Nanobody variants against an SRPBCC family protein from Levilactobacillus brevis

The starting design is a 116-residue nanobody (VHH) that lies across the strands of its target, an SRPBCC family protein from Levilactobacillus brevis, and reaches to an adjacent helix. All structures and outcomes here are computed predictions, and none comes from an experiment.

Target sequence: MTDQKLFINTVLIPADATRVHATLTNPQNLLKWVPEITAVDPETNVFVITRTRAAINQHEVLTVTSNATTVTYTSREGRLPYQLVFTIVGQASQTLLQETLFVPRNTGLPLTLLSPIAKHALKQNLEMLAILLRRPAMPD

Starting design: QLQLVESGGGLVQAGGSLRLSCTASGSADTMGWFRQGPGKEREFVAVIPFDTDDNYYVDSVKGRFTISRDNAKNTLYLQMNSLKSEDTAVYYCAATGDDTPAFDYWGKGTRVTVSS

A model of the two together, with the target as the first chain:
Amino acid sequence: MTDQKLFINTVLIPADATRVHATLTNPQNLLKWVPEITAVDPETNVFVITRTRAAINQHEVLTVTSNATTVTYTSREGRLPYQLVFTIVGQASQTLLQETLFVPRNTGLPLTLLSPIAKHALKQNLEMLAILLRRPAMPD
Amino acid sequence: QLQLVESGGGLVQAGGSLRLSCTASGSADTMGWFRQGPGKEREFVAVIPFDTDDNYYVDSVKGRFTISRDNAKNTLYLQMNSLKSEDTAVYYCAATGDDTPAFDYWGKGTRVTVSS
């Protein structure tokens, strides 16, 4: 893979790893914890993501893959293609969640300037995820 | 290949202290300590992210264990105070690397036995 690691974020979530994994593998849940996402439209094997006008990727196509300990979002068709890898380390009622952002080399974007901004924004979103999952799971 | 070598394990009485060290062969991003007790699955103990002062601890060790990192020496530490018999385990140093999204680098472990 020719992508480069741009940054890592970490959060401790007061929920078990199964619940964290299930939440992340369903991109519809992004509407609950990612404030800049305004629509998640499922299509065959992908999700079309719409973000507010301030986002680098106002529109993108998301594919979700996972195994027992990771969930990977692969984004295409936006201004900045990326992979966002969630590494899930659970113990009892707590989960250590690591979020790693990979972007292509040679994007044509000023990544030195954008990286700290994106890192901060994504960290704030992880904090919202921790708040969302602090409560017991409830049926819709 | 990033290599991690733990040291500092041993036999200690309950209530005692130990300091674990982990020397890395190069720079690493996130580093942490994990442990596996008898008949149990491996669990995280403490993690120190590369670029923040925020350290994360499993609830059972908060207030007793302190993780720290000396980047000049590529060394990770775990200060373990007020040890309990439930802390008996093999302790593993683990790290993420430049090209990997997960804890893919692991030491061989150092045994800690807490006697009552």
């Amino acid at each position: 893979m020719t992508d480069q690691k741009l940054f890592i974020n970490t959060v401790l979530i007061p929920a078990d790893a199964t619940r964290v994994h299930a939440t992340l593998t369903n991109p519809q849940n992004l509407l609950k914890w990612v404030p800049e996402i305004t629509a998640v439209d499922p299509e065959t094997n992908v999700f079309v993501i719409t973000r507010t006008r301030a986002a680098i990727n106002q529109h993108e196509v998301l594919t979700v893959t996972s195994n027992a300990t990771t969930v990977t979002y692969t984004s295409r068709e936006g201004r900045l293609p990326y992979q966002l890898v969630f590494t899930i380390v659970g113990q009892a009622s707590q989960t250590l969640l690591q979020e790693t952002l990979f972007v292509p080399r040679n994007t044509g974007l000023p990544l030195t300037l954008l990286s700290p901004i994106a890192k901060h924004a994504l960290k704030q979103n992880l904090e919202m995820l921790a708040i969302l999952l602090r409560r017991p799971a409830m049926p819709d | 290949q990033l290599q991690l070598v733990e040291s500092g394990g041993g036999l200690v009485q309950a209530g005692g202290s130990l300091r674990l060290s982990c020397t890395a062969s190069g720079s690493a991003d996130t580093m942490g300590w994990f442990r596996q007790g008898p008949g149990k699955e491996r669990e995280f103990v403490a993690v120190i992210p590369f670029d923040t002062d925020d350290n994360y601890y499993v609830d059972s060790v908060k207030g007793r264990f302190t993780i720290s990192r000396d980047n000049a020496k590529n060394t990770l530490y775990l200060q373990m105070n007020s040890l309990k018999s439930e802390d008996t385990a093999v302790y593993y140093c683990a790290a993420t690397g430049d090209d990997t999204p997960a804890f893919d680098y692991w030491g061989k472990g150092t045994r800690v036995t807490v006697s009552s």

Numbering is sequential along each chain and follows no antibody scheme. The binder's Phe34, Phe44, Val47 and Phe103 cover a hydrophobic patch formed by target Leu12, Val89 and Leu96. Binder Tyr56 lies along target Thr10 to Leu12, and binder Pro101 rests on target Val85, Thr100 and Phe102. Among the polar contacts, binder Thr30 hydrogen-bonds to target Gln98, while binder Asp29 and Asp51 form salt bridges with target Lys5 and Lys119, respectively. Every swap is made in the binder, on the best design so far, called the reference.

Trial 1 evaluates Thr30Leu with Pro101Gln. This binder is predicted to bind more weakly than the reference. Leucine cannot replace the hydroxyl of Thr30 beside target Gln98, and glutamine puts a flexible polar chain where proline meets a largely nonpolar surface. The variant cannot be placed reliably on the target, so either swap, or both, could be responsible.

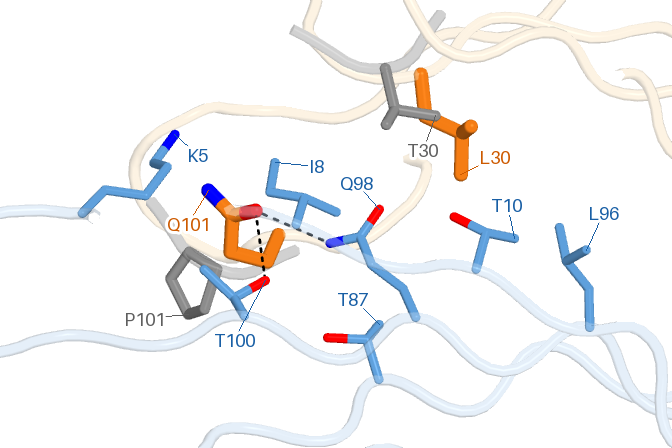
Thr30Leu and Pro101Gln, old side chains in gray and new in orange, with target residues including Ile8, Thr87, Gln98 and Thr100 in blue. Only one of the repeated predictions is pictured each time, with dashes for its possible hydrogen bonds; the text goes by what most predictions agree on, which may be fewer bonds.

With Val47Thr, in trial 2, the binder is expected to bind less tightly. Val47 sits against target Leu96, and threonine keeps its shape while trading a methyl for a hydroxyl. No dependable bound structure emerges, but burying a polar group against leucine is a plausible cost.

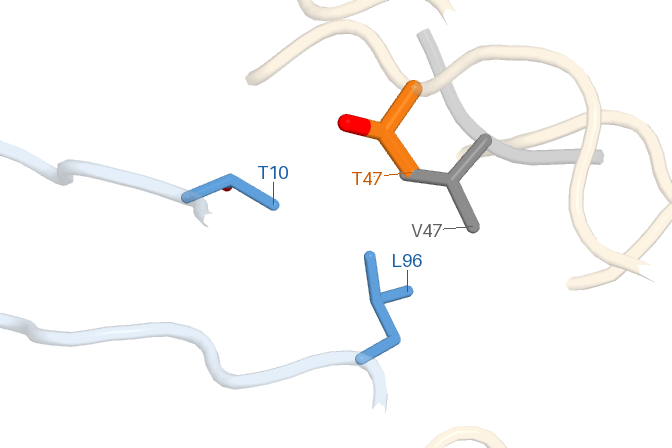
Val47Thr beside target Thr10 and Leu96.

With Thr30Glu applied in trial 3, predicted binding is greatly enhanced, and this variant becomes the reference. Glutamate keeps the hydrogen bond to target Gln98, adds another to target Thr10 and lies against target Ile8. Its greater reach probably lets it link polar groups on neighboring strands. Contacts shift elsewhere too: the backbone of binder Pro101 exchanges target Gln98 for target Thr100, and binder Ala102 settles on target Thr87.

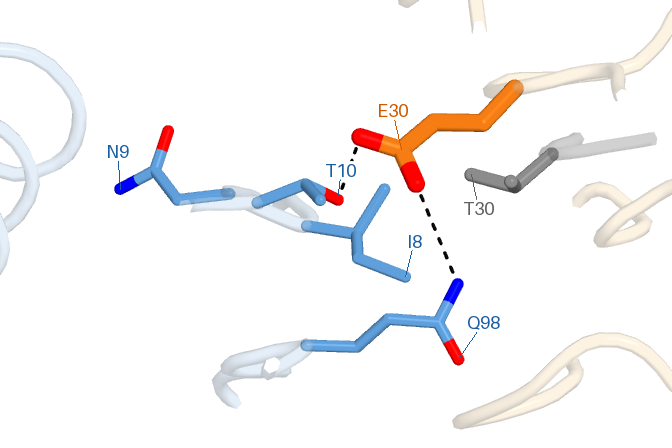
Thr30Glu with target Ile8, Asn9, Thr10 and Gln98.

The Val47Trp variant of trial 4 is dropped, as it is predicted to bind worse. Tryptophan still touches target Leu96 and also reaches target Thr10, but binder Glu30 leaves target Ile8 and binder Thr100 loses its backbone hydrogen bond to target Lys5. The large ring may disturb how the binder sits. Taken with the threonine result, this suggests a site suited to a small nonpolar side chain.

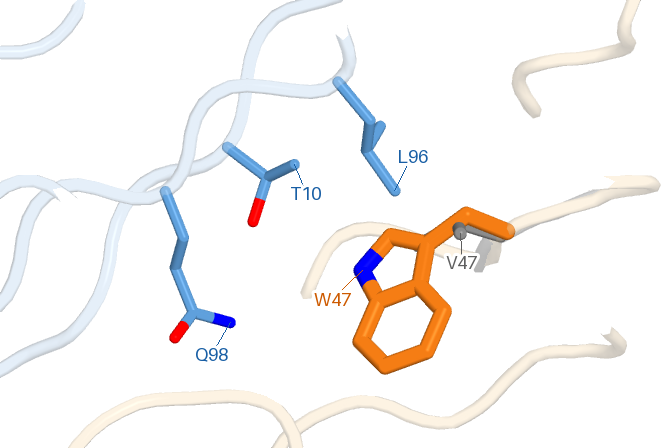
Val47Trp with target Thr10, Leu96 and Gln98.

Trial 5 sets Pro101Ile against the reference: equivalent in predicted binding. Isoleucine covers the same target Val85, Thr100 and Phe102 and keeps the backbone hydrogen bond to target Thr87, though not the one to target Thr100. Nonpolar coverage seems to matter more here than the ring itself. Proline stays.

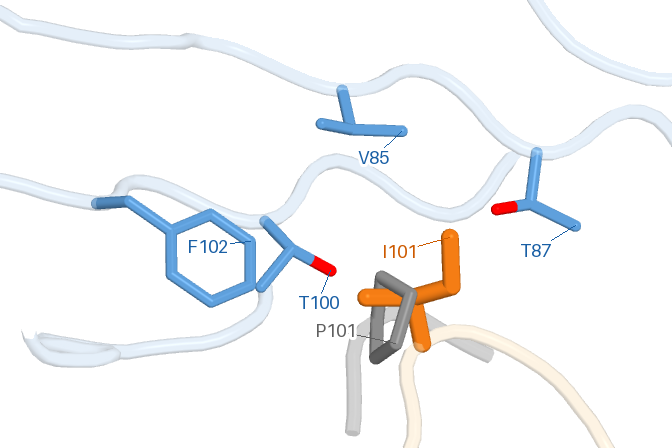
Pro101Ile against target Val85, Thr87, Thr100 and Phe102.

Trial 6 evaluates Gly97Ala, and this binder is modelled as binding more weakly than the reference. The glycine backbone hydrogen-bonds to target Lys5, whereas alanine hardly reaches that residue. Glycine may permit a loop shape that even a methyl group disfavors.

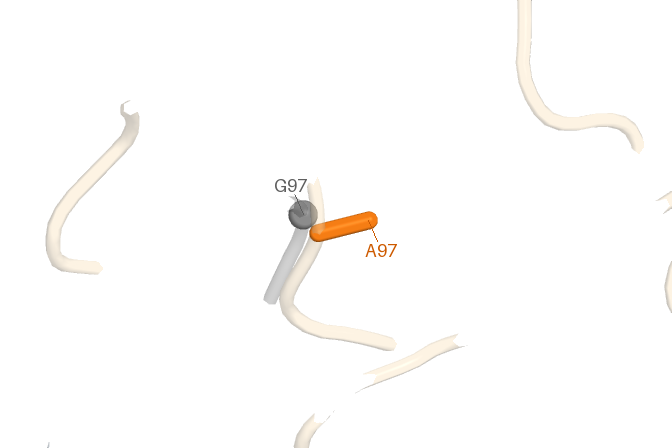
Gly97Ala, with no target residue near enough to be drawn.

With Ala102Gly, in trial 7, the binder is expected to bind just as tightly. Removing the methyl gives up packing against target Thr87, and binder Pro101 loses its backbone hydrogen bonds to target Thr87 and Thr100. Binder Glu43 regains a hydrogen bond to target Gln91, which may compensate. The reference keeps alanine.

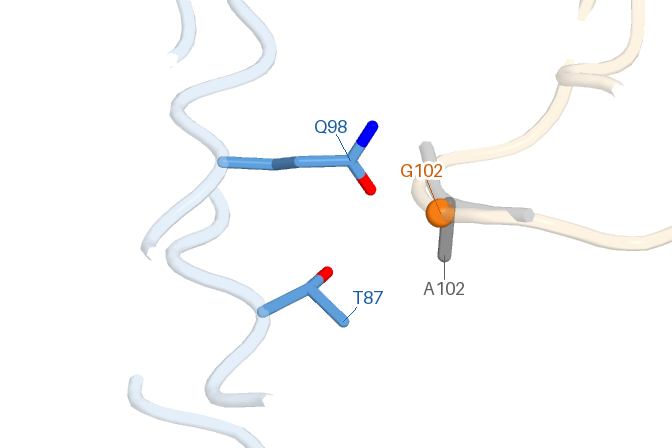
Ala102Gly near target Thr87 and Gln98.

With Thr96Ile and Asp98Glu applied in trial 8, computed binding is enhanced, and both are carried forward. Binder Thr96 only grazes the target, while isoleucine fits against target Ile8 and Gln98. Binder position 98 stays at the fringe of target Lys5 with either acid. The added nonpolar packing is the likelier explanation, although this trial cannot separate the swaps.

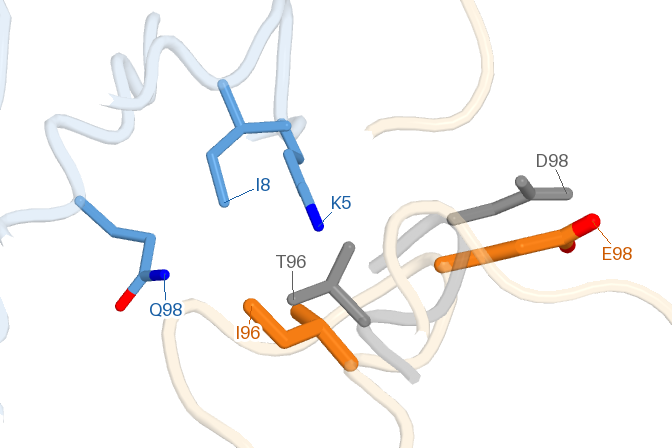
Thr96Ile and Asp98Glu with target Lys5, Ile8 and Gln98.

Trial 9 compares Ile96Val plus Asp99Lys with the new reference: equivalent, by prediction. The shorter valine holds target Ile8 but lets go of target Gln98, which binder Phe103 now touches. Binder position 99 has little contact with target Lys5 or Phe102 either way, perhaps explaining why reversing its charge appears tolerated. Neither swap is kept.

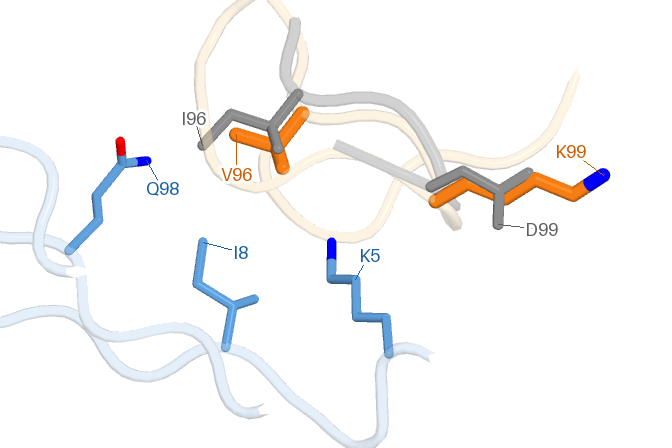
Ile96Val and Asp99Lys with target Lys5, Ile8 and Gln98.

Trial 10 evaluates Phe103Leu. This binder is predicted to bind far more weakly than the reference, and its position on the target becomes uncertain. In the reference, Phe103 only brushes target Leu96 and Gln98, so direct contacts do not explain so large a loss. The ring may instead support the binder loop that carries Ile96 through Pro101.

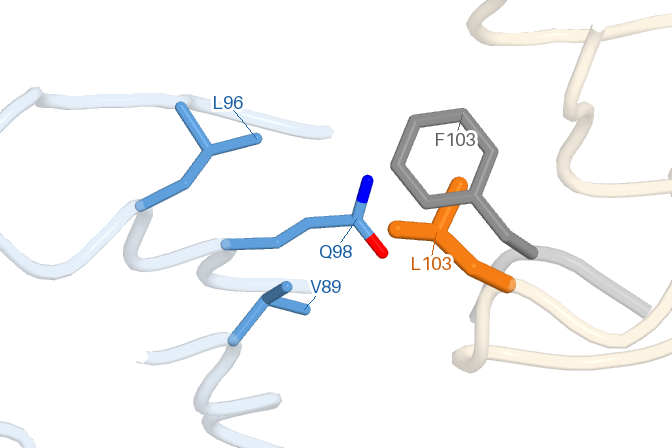
Phe103Leu near target Val89, Leu96 and Gln98.

With Thr100Trp, in trial 11, the binder is expected to bind much less tightly. The backbone hydrogen bond from binder Thr100 to target Lys5 disappears, and tryptophan finds almost nothing to touch. Binder Glu98 picks up a backbone bond to that lysine, but binder Ile96 parts from target Gln98 and binder Val58 from target Gln91. The bulky ring probably reshapes the loop.

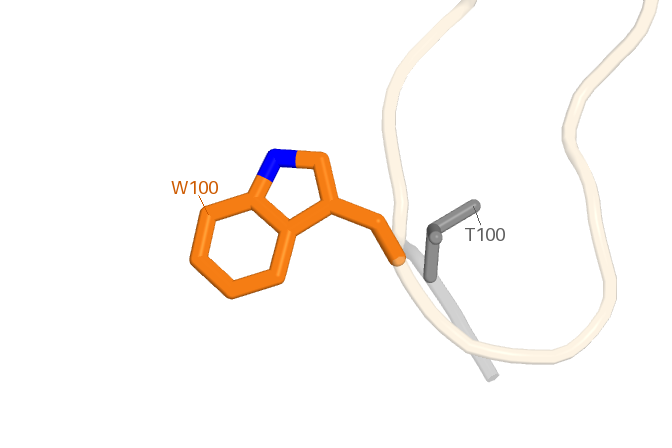
Thr100Trp, with no target residue within drawing distance.

With Phe50Asp and Ile96Val applied in trial 12, predicted binding is maintained. Phe50 has no lasting contact with the target, whereas aspartate forms a salt bridge with target Lys119. However, binder Asp54 loses its bridge to target Lys123, and valine again falls short of target Gln98. The gains and losses may cancel, and the reference is unchanged.

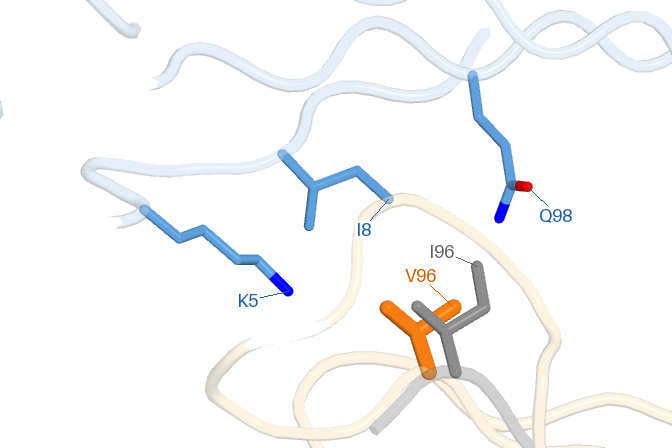
Ile96Val with target Lys5, Ile8 and Gln98.

The Ile96Ser variant of trial 13 is dropped, with far worse predicted binding. Small, polar serine gives up the packing against target Ile8 and Gln98. Binder Phe34 also leaves target Val89, and binder Pro101 loses its backbone bond to target Thr87. This supports the inference that nonpolar bulk at binder position 96 helps seat the interface.

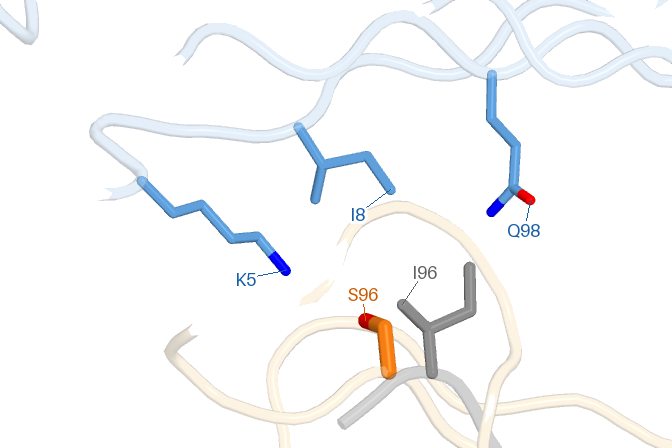
Ile96Ser beside target Lys5, Ile8 and Gln98.

Trial 14 sets Ile96Tyr against the reference: far weaker in modelled binding. Tyrosine retains contact with target Ile8 and Gln98 and even adds a hydrogen bond to target Thr100, so its own contacts do not account for the result. Binder Thr100 loses its backbone bond to target Lys5, suggesting that the loop moves to accommodate an oversized ring.

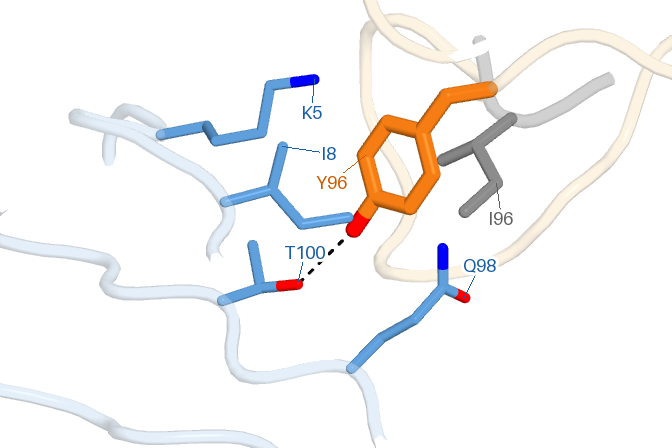
Ile96Tyr with target Lys5, Ile8, Gln98 and Thr100.

Trial 15 evaluates Pro49Ser. This binder is predicted to bind more strongly than the reference and replaces it. Proline and serine both only skim target Thr10, and some packing is lost elsewhere, including that of binder Tyr56 on target Leu12. The contacts leave the gain unexplained, though serine may relieve a backbone constraint imposed by proline.

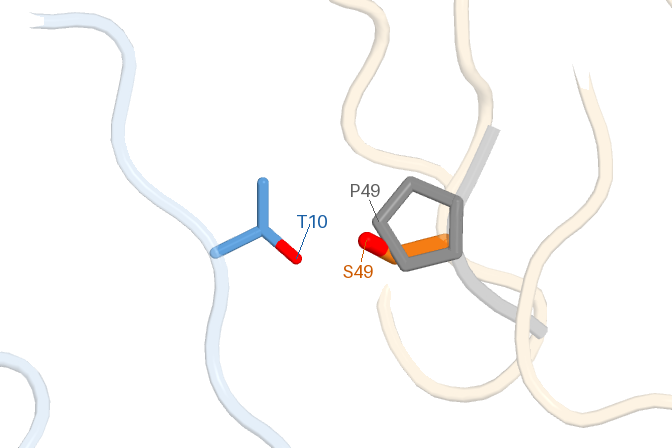
Pro49Ser near target Thr10.

The best design overall is that of trial 15, which carries Thr30Glu, Pro49Ser, Thr96Ile and Asp98Glu. Its interface is confidently modelled, and it is predicted to bind far better than the starting design.

Final design: QLQLVESGGGLVQAGGSLRLSCTASGSADEMGWFRQGPGKEREFVAVISFDTDDNYYVDSVKGRFTISRDNAKNTLYLQMNSLKSEDTAVYYCAAIGEDTPAFDYWGKGTRVTVSS

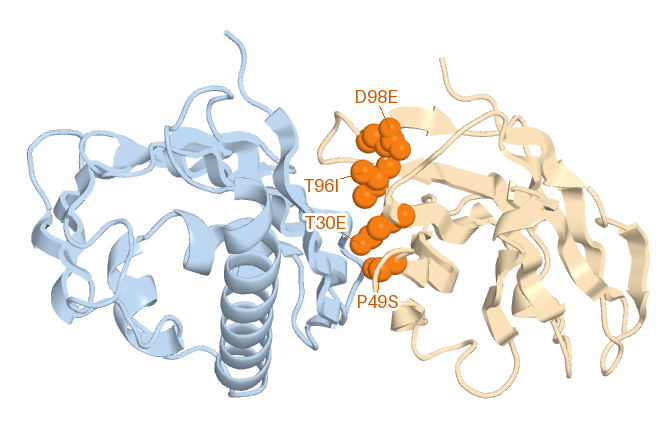
The final complex, with the target in pale blue, the binder in pale orange and side chains that differ from the start as orange spheres.

Against this target, the predictions favor compact nonpolar side chains over the strands, alongside polar groups long enough to reach their partners. Binder position 30 does best with glutamate, which links target Thr10 and Gln98. Binder position 96 suits isoleucine against target Ile8, with valine comparable in the paired swaps tried. Binder position 47 prefers valine against target Leu96, and position 101 takes proline or isoleucine over target Val85 and Phe102. The predictions also favor keeping binder Gly97 and Thr100, whose backbones hold target Lys5, as well as binder Phe103 and Ser49, whose benefit appears indirect.

The rest of the modelled interface is untested by swaps. It includes binder Phe34, Phe44 and Tyr56 on the strands, binder Glu43 and Asp59 at target Gln91 and Gln94, and binder Asp29, Asp51 and Asp54 paired with target Lys5, Lys119 and Lys123. In the binder, the predictions argue against small polar residues at 47 or 96, large aromatics at 47, 96 or 100, alanine at 97 and leucine at 103.